Mutations in a minibinder against a bacterial Na+/H+ antiporter subunit

A proline in a short serine-proline-glycine loop lies between the helices and strands of the site examined here, on a Na+/H+ ion antiporter subunit from Pseudobacteriovorax antillogorgiicola. All structures and changes in binding described below are computed, and none has been measured.

The target sequence is MSMINKPWLLTKFIGIYCADLFYSACKIAWDVATIRDHSSPGIVKVPLEKQSDPEVTLLANLITFSPGTMVVDLAPDKSFALVHFMFIDTPDEAIATIKTLESRILELLR

The starting binder, of 77 residues, is DPEYFKYGSIKEFAKEMLKVVKKYSKEKGPFSPPIDFVKKKIEEAVENGDASPKEIKFLLFILQFLLLLDFFAELAQ

Predicted complex (target, then binder):
Amino acid sequence: MSMINKPWLLTKFIGIYCADLFYSACKIAWDVATIRDHSSPGIVKVPLEKQSDPEVTLLANLITFSPGTMVVDLAPDKSFALVHFMFIDTPDEAIATIKTLESRILELLR
Amino acid sequence: DPEYFKYGSIKEFAKEMLKVVKKYSKEKGPFSPPIDFVKKKIEEAVENGDASPKEIKFLLFILQFLLLLDFFAELAQ
């Protein structure tokens, strides 16, 4: 990776990540504030692109530190991750959420 | 089967998160004191079984946000 100044890519990444964070926080706040339990916890297997150790580490950390999501296991060859969600609508949507974040990380770091 | 799906639980989520915090709290950050406090509250809630799922979800939210703040503080160094 070259030492390129990428202020726009970094700003865009942070902005989108923060927007997703606020959405997740609102979902949890709404669930906690209501009588009805809206949580639908589940674990999905998310296939990963071939990526370096720093790229995987960043992805796992950002998933785990986002409220409502966590990496619970990573394949030894890093071909997939098991991700635990508090709120799953469908497994396909959950996988897409992680794949979108992976794509943004790869765009930022490559 | 194009995807794998396994039912989870909030209690399982909490137990798995406590393992992550244990690994992360070995490296002190600016938010380690409140992280340790919330970690203890989650441990008490999971072990005693008295806490509601909503209380556990709220504590987990606070914990994950603090971990994120710690992570970003480390990146800024």

The binder's N-terminal loop runs along the target strand containing I43, its first helix covers target M70 and H84, and its third helix crosses the loop around target P67. Each trial mutates the incumbent, the best design so far. Residues belong to the binder unless identified as the target's.

Trial 1 combines E12R, L68R and F71I, and computed binding goes down sharply. In the third helix, R68 keeps the leucine's contacts with target Y17, L21 and F65 and adds hydrogen bonds and a salt bridge to target D20. These may not repay the cost of placing a charge among hydrophobic side chains. I71 no longer reaches target L58, and R12 leaves target H84.

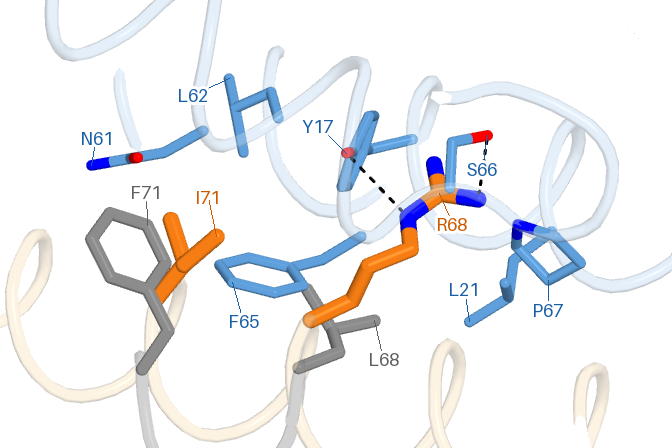
L68R and F71I near target Y17, L21, L62 and F65, with old side chains gray, new ones orange and target residues blue. Here and below, any dashes link polar atoms that lie close in one sampled model; the discussion ignores those that don't recur across predictions.

Trial 2, with K6A, F13Y, F65I and L68F, ranks lower. In the first helix, Y13 gains a hydrogen bond to the backbone of target T69, and in the third, I65 reaches target P67. However, A6 loses the backbone hydrogen bond to target I43, and F68 loses contact with target F65. The four effects cannot be separated.

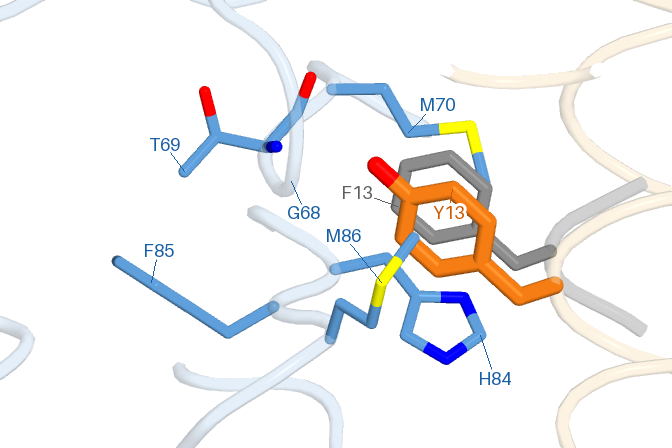
F13Y with target G68, T69, M70, H84 and M86.

Trial 3 makes G8S alone and underperforms in silico. The glycine's backbone hydrogen bond to target P41 passes to Y7, while F13 loses target G68, T69 and M70. The serine has no lasting contact, so the cost plausibly comes from a shift in the N-terminal loop that unseats the first helix.

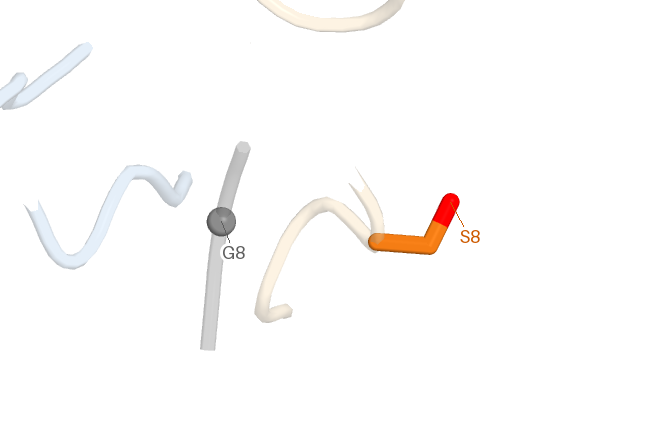
G8S, with the old binder laid onto the new pose and no target residue near enough to draw.

Trial 4 introduces K6F, G8I, E16V and F58K and ranks far lower. The variant cannot be placed reliably on the target, so its contacts are unknown. In the incumbent, K6 and G8 form backbone hydrogen bonds with target I43 and P41, E16 rests on target M70 and V72, and F58 only grazes target V32.

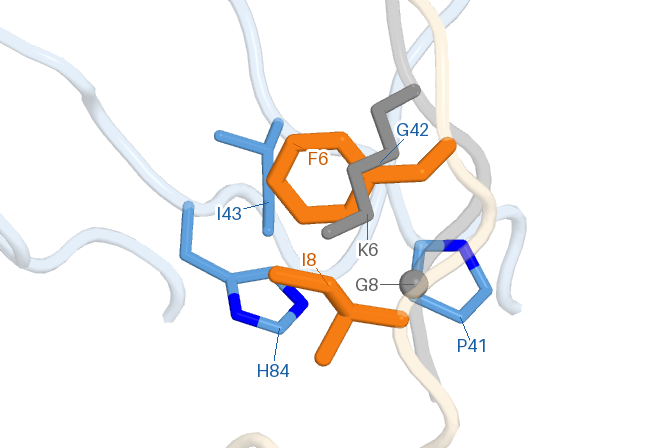
K6F and G8I near target P41, G42, I43 and H84, with the variant laid onto the incumbent's pose.

In trial 5, Y4F, Y7E, E12L and F71V are together expected to reduce affinity. F4 keeps its backbone bond to target K45 and adds contact with target V44 and L82, while positions 7 and 12 keep the same neighbors. The clearest loss is at position 71, where the phenylalanine spans target L58, N61, L62 and F65 but the short valine reaches only the last.

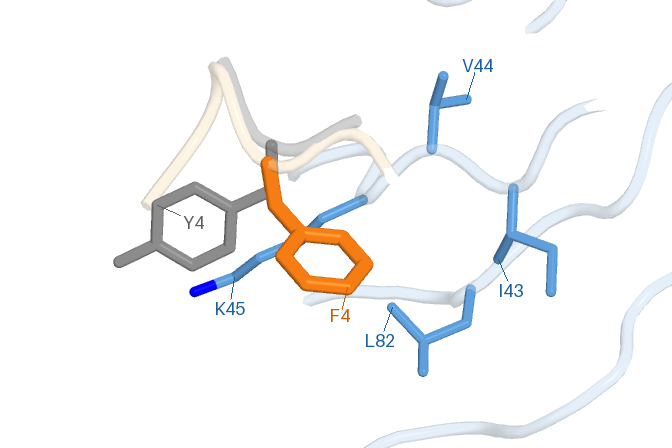
Y4F beside target I43, V44, K45 and L82.

Trial 6 tests E3Y, S9W, Q64Y and F71I, which underperform badly in silico and yield no dependable binding pose. The incumbent's Q64 hydrogen bonds to the backbone of target T64, S66, G68 and T69, an arrangement that a bulky tyrosine is unlikely to reproduce. That is one possible cause, although the other mutations also alter residues at or beside the interface.

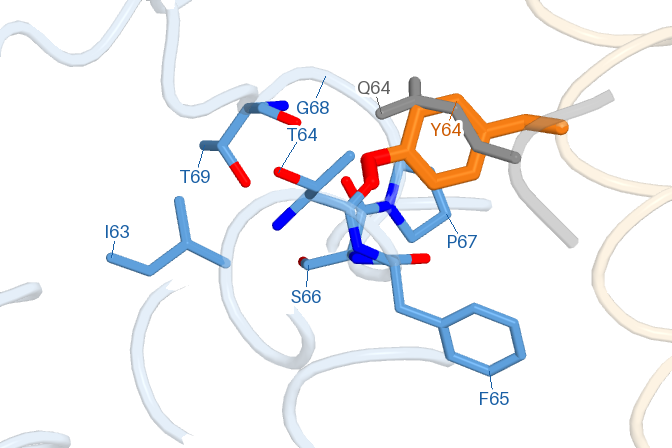
Q64Y at the target segment from I63 to T69.

With L68F alone, in trial 7, computed binding goes down steeply. The ring retains target L21 and F65 but loses target Y17. M17 also parts from target T64, and F71 from target L62. The larger residue may fit awkwardly in this particular background, though these modest changes do not fully explain so large a drop.

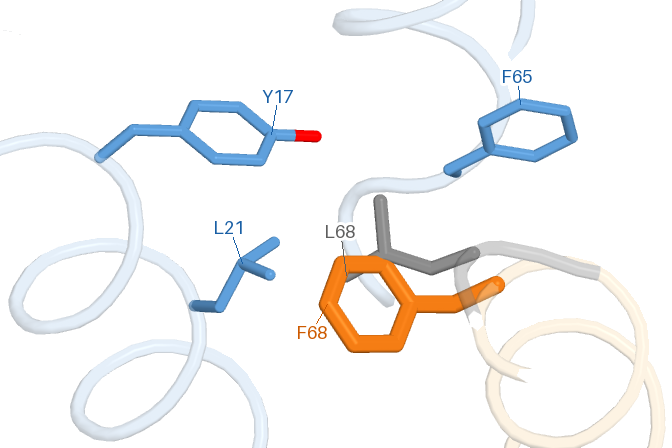
L68F among target Y17, L21 and F65.

Trial 8 brings together G8L, L60V and F71Y and ranks about level with the incumbent, which is retained. Y71 preserves the phenylalanine's packing and adds a hydrogen bond to target N61. L8 exchanges target P41 for target H84, and the shorter V60 loses target M86. Gains and losses may cancel, and position 8 evidently need not be glycine in every setting.

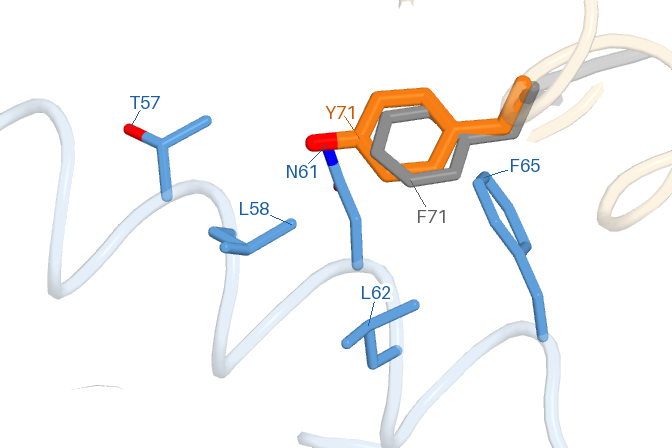
F71Y with target L58, N61, L62 and F65.

Trial 9, K6L, leaves computed binding essentially unchanged and is not adopted. Like the lysine, the leucine lies against target I43 and keeps the backbone hydrogen bond to it. This suggests that the positive charge contributes little here.

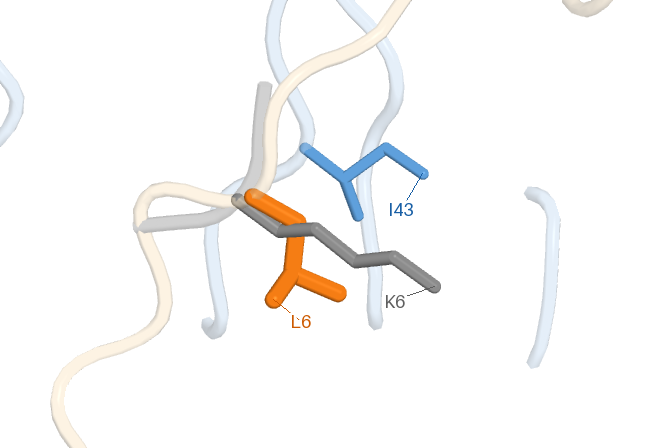
K6L next to target I43.

Trial 10 combines F5P, E16D, K26F and L68F and outperforms the incumbent in silico. D16 keeps target M70 and V72 and adds a hydrogen bond to target H84, which the shorter acid may be better placed to make. In a loop, F26 meets target F65, whereas the lysine has no stable partner. P5 retains only target P91, and D1 gains a salt bridge to target K45. F68 again lacks target Y17, so the other mutations may offset or relieve its cost. All four are carried forward.

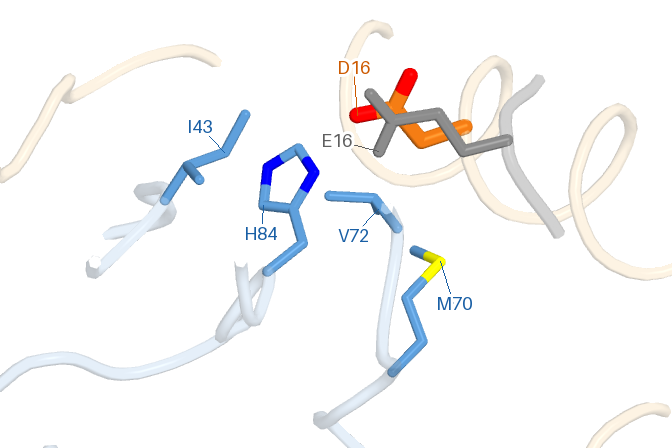
E16D with target I43, M70, V72 and H84.

Trial 11, comprising D1Y, M17L and Q64I, is expected to reduce affinity greatly. Isoleucine has no polar side-chain group, and the glutamine's hydrogen bonds to the target backbone all disappear, leaving only glancing contact with target I28 and P67. This seems the likeliest cause, although Y1 also gives up the salt bridge to target K45. L17 stays on target M70.

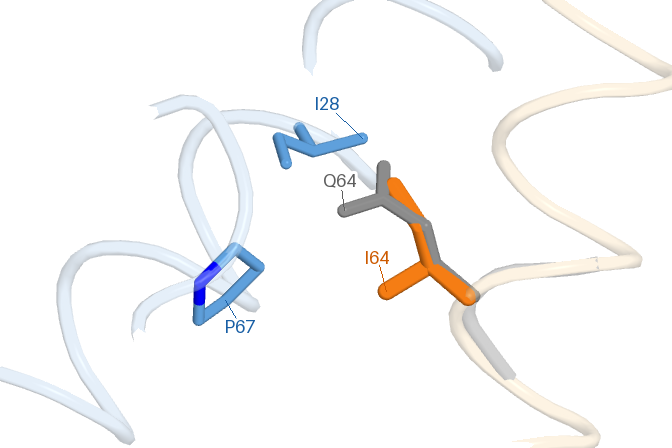
Q64I near target I28 and P67, with the old binder laid onto the new pose.

The single mutation F61L, in trial 12, is expected to enhance affinity and enters the incumbent. Leucine occupies the same third-helix site as phenylalanine, against target A25, I28 and P67. The binder's F65 now reaches target L21, while F68 loses target F65. With the partners of position 61 unchanged, a plausible inference is that the smaller hydrophobic side chain lets the helix settle more comfortably.

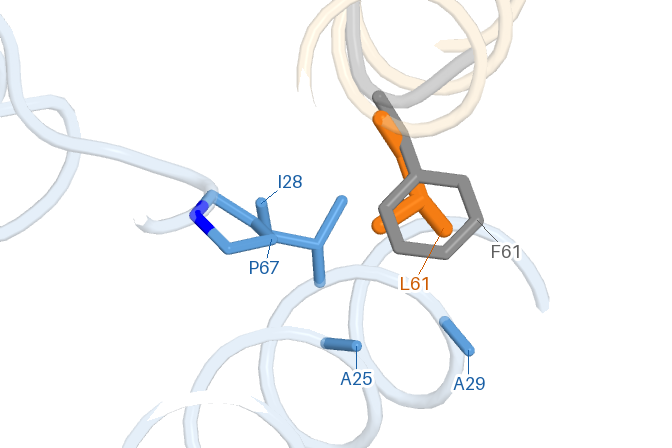
F61L against target A25, I28, A29 and P67.

Trial 13 makes Y4F, L61N, Q64N and F72W, and the variant ranks far lower, with no trustworthy placement on the target. N61 would bring a polar amide to the leucine's hydrophobic site, and N64, one methylene shorter than glutamine, may fall short of the target backbone. W72 enlarges a residue already touching target Y17 and L62, while F4 removes only a hydroxyl.

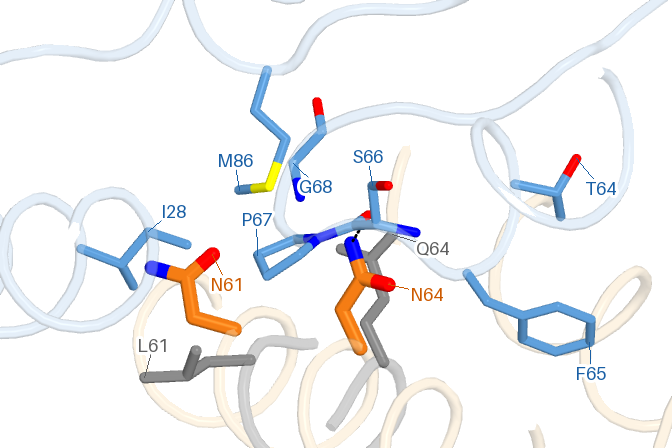
Q64N and L61N near target I28, T64, S66, P67 and G68.

For L61F, Q64M, L67K and F68Y, in trial 14, computed binding goes down by a wide margin. M64 still touches target P67 but makes none of the glutamine's hydrogen bonds. F61 undoes the earlier favorable mutation, and K67 loses the leucine's contact with target F65. Y68 bonds to the backbone of target F65 but leaves target Y17 and L21. Both polar anchoring and hydrophobic packing appear to suffer.

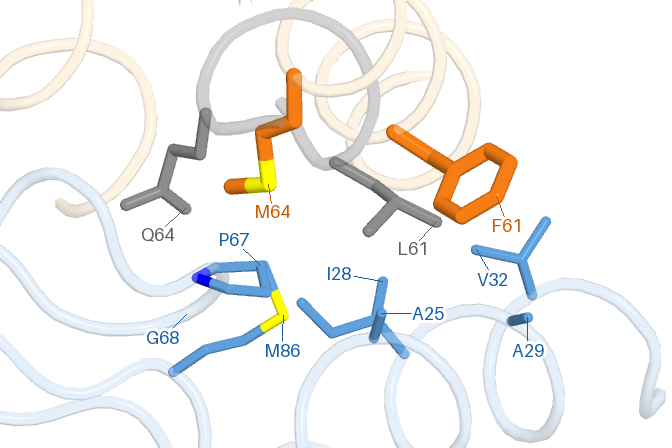
Q64M and L61F with target I28, A29, P67 and G68.

Trial 15 introduces D1S, F13Y and D50G and ranks higher, so all three are kept. Y13 stays against target G68, M70, H84, F85 and M86, and its added hydroxyl suits the nearby backbone of target T69, to which it now hydrogen bonds. Y24 trades a hydrogen bond with target N61 for one with the backbone of target V71. S1 gives up the salt bridge, and position 50 remains without a regular contact. Y13 is a plausible contributor, but it also occurs in the lower-ranked trial 2 and is never tested alone.

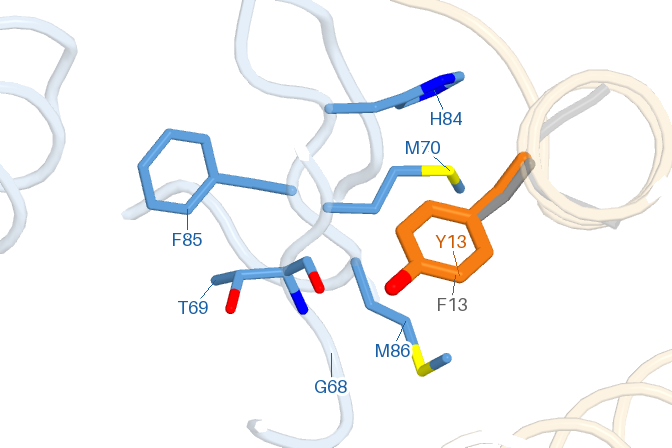
F13Y beside target G68, T69, M70, H84 and F85.

Trial 16, K6F alone, underperforms in silico. The backbone bond to target I43 survives and the ring adds packing on that residue, so the local contacts do not explain the result. Farther away, I10 loses target S39, and Y24 loses target A60 and T64, which may reflect a small shift of the first helix.

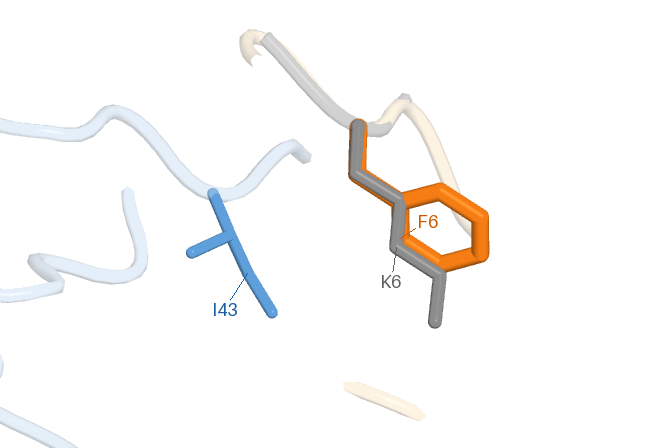
K6F next to target I43.

In trial 17, K57S, L61N, Q64E and F68L are expected to reduce affinity severely, and no convincing pose emerges. Serine cannot replace the salt bridges from K57 to target D31 and D37. Glutamate lacks the hydrogen bond donor of Q64 and would put a negative charge near backbone carbonyls. N61 again makes a hydrophobic position polar, while L68 restores the starting residue.

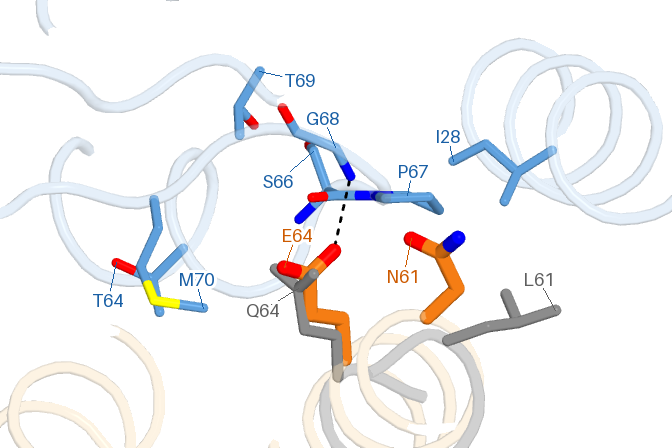
Q64E and L61N near target I28, T64, P67, G68 and T69.

Trial 18 combines I10V, E12N and L67S and ranks far lower. At the start of the first helix, V10 loses target M86 and only brushes target S39 and P41. S67 still meets target F65 but offers much less nonpolar surface than leucine, and position 12 remains marginal. Y4 moves from target K45 and L82 to target I88 and P91, suggesting that thinner packing accompanies a displaced N-terminal loop.

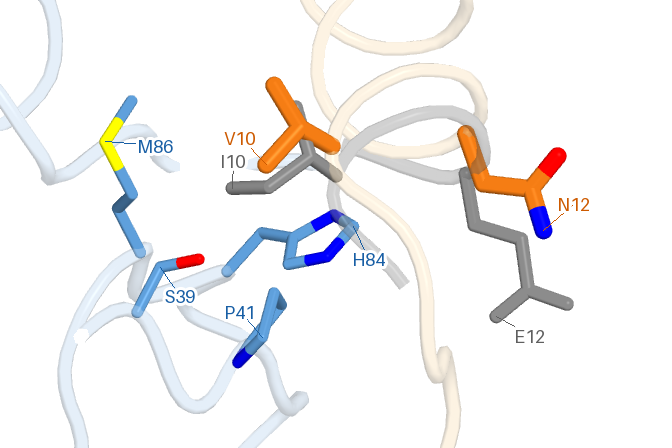
I10V and E12N near target S39, P41, H84 and M86.

The best design is the variant from trial 15, which has a confidently predicted interface and ranks far higher than the start. It carries D1S, F5P, F13Y, E16D, K26F, D50G, F61L and L68F.

Its sequence is SPEYPKYGSIKEYAKDMLKVVKKYSFEKGPFSPPIDFVKKKIEEAVENGGASPKEIKFLLLILQFLLFLDFFAELAQ

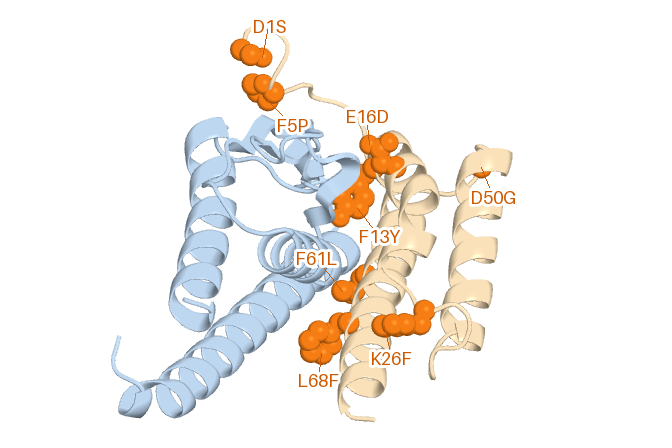
The final complex, with the target pale blue, the binder pale orange and side chains that differ from the start shown as orange spheres.

For this target, the predictions favor polar anchors surrounded by well-fitted hydrophobic side chains. Glutamine at position 64 bonds to the backbone around target P67, and every variant replacing it ranks far lower, although each also carries other mutations. Beside it, leucine at 61 is favored over phenylalanine, the only gain traced to a single mutation. The best design also places lysines at 54 and 57, the first on the backbone of target D31, T34 and R36 and the second paired with target D31 and D37.

Along the first helix, the favored combination is isoleucine at 10 against target P41 and M86, tyrosine at 13 reaching the backbone of target T69, and aspartate at 16 beside target H84. The patch around target L21 and F65 appears to suit large nonpolar residues at 67, 68 and 71, with phenylalanine at 68 acceptable only in some backgrounds. The N-terminal loop contributes backbone bonds to target P41 and I43. The predictions argue against serine at 8 and phenylalanine at 6 and, less directly, against shortening residues 10 and 71 or putting polar or charged side chains at 61, 67 and 68.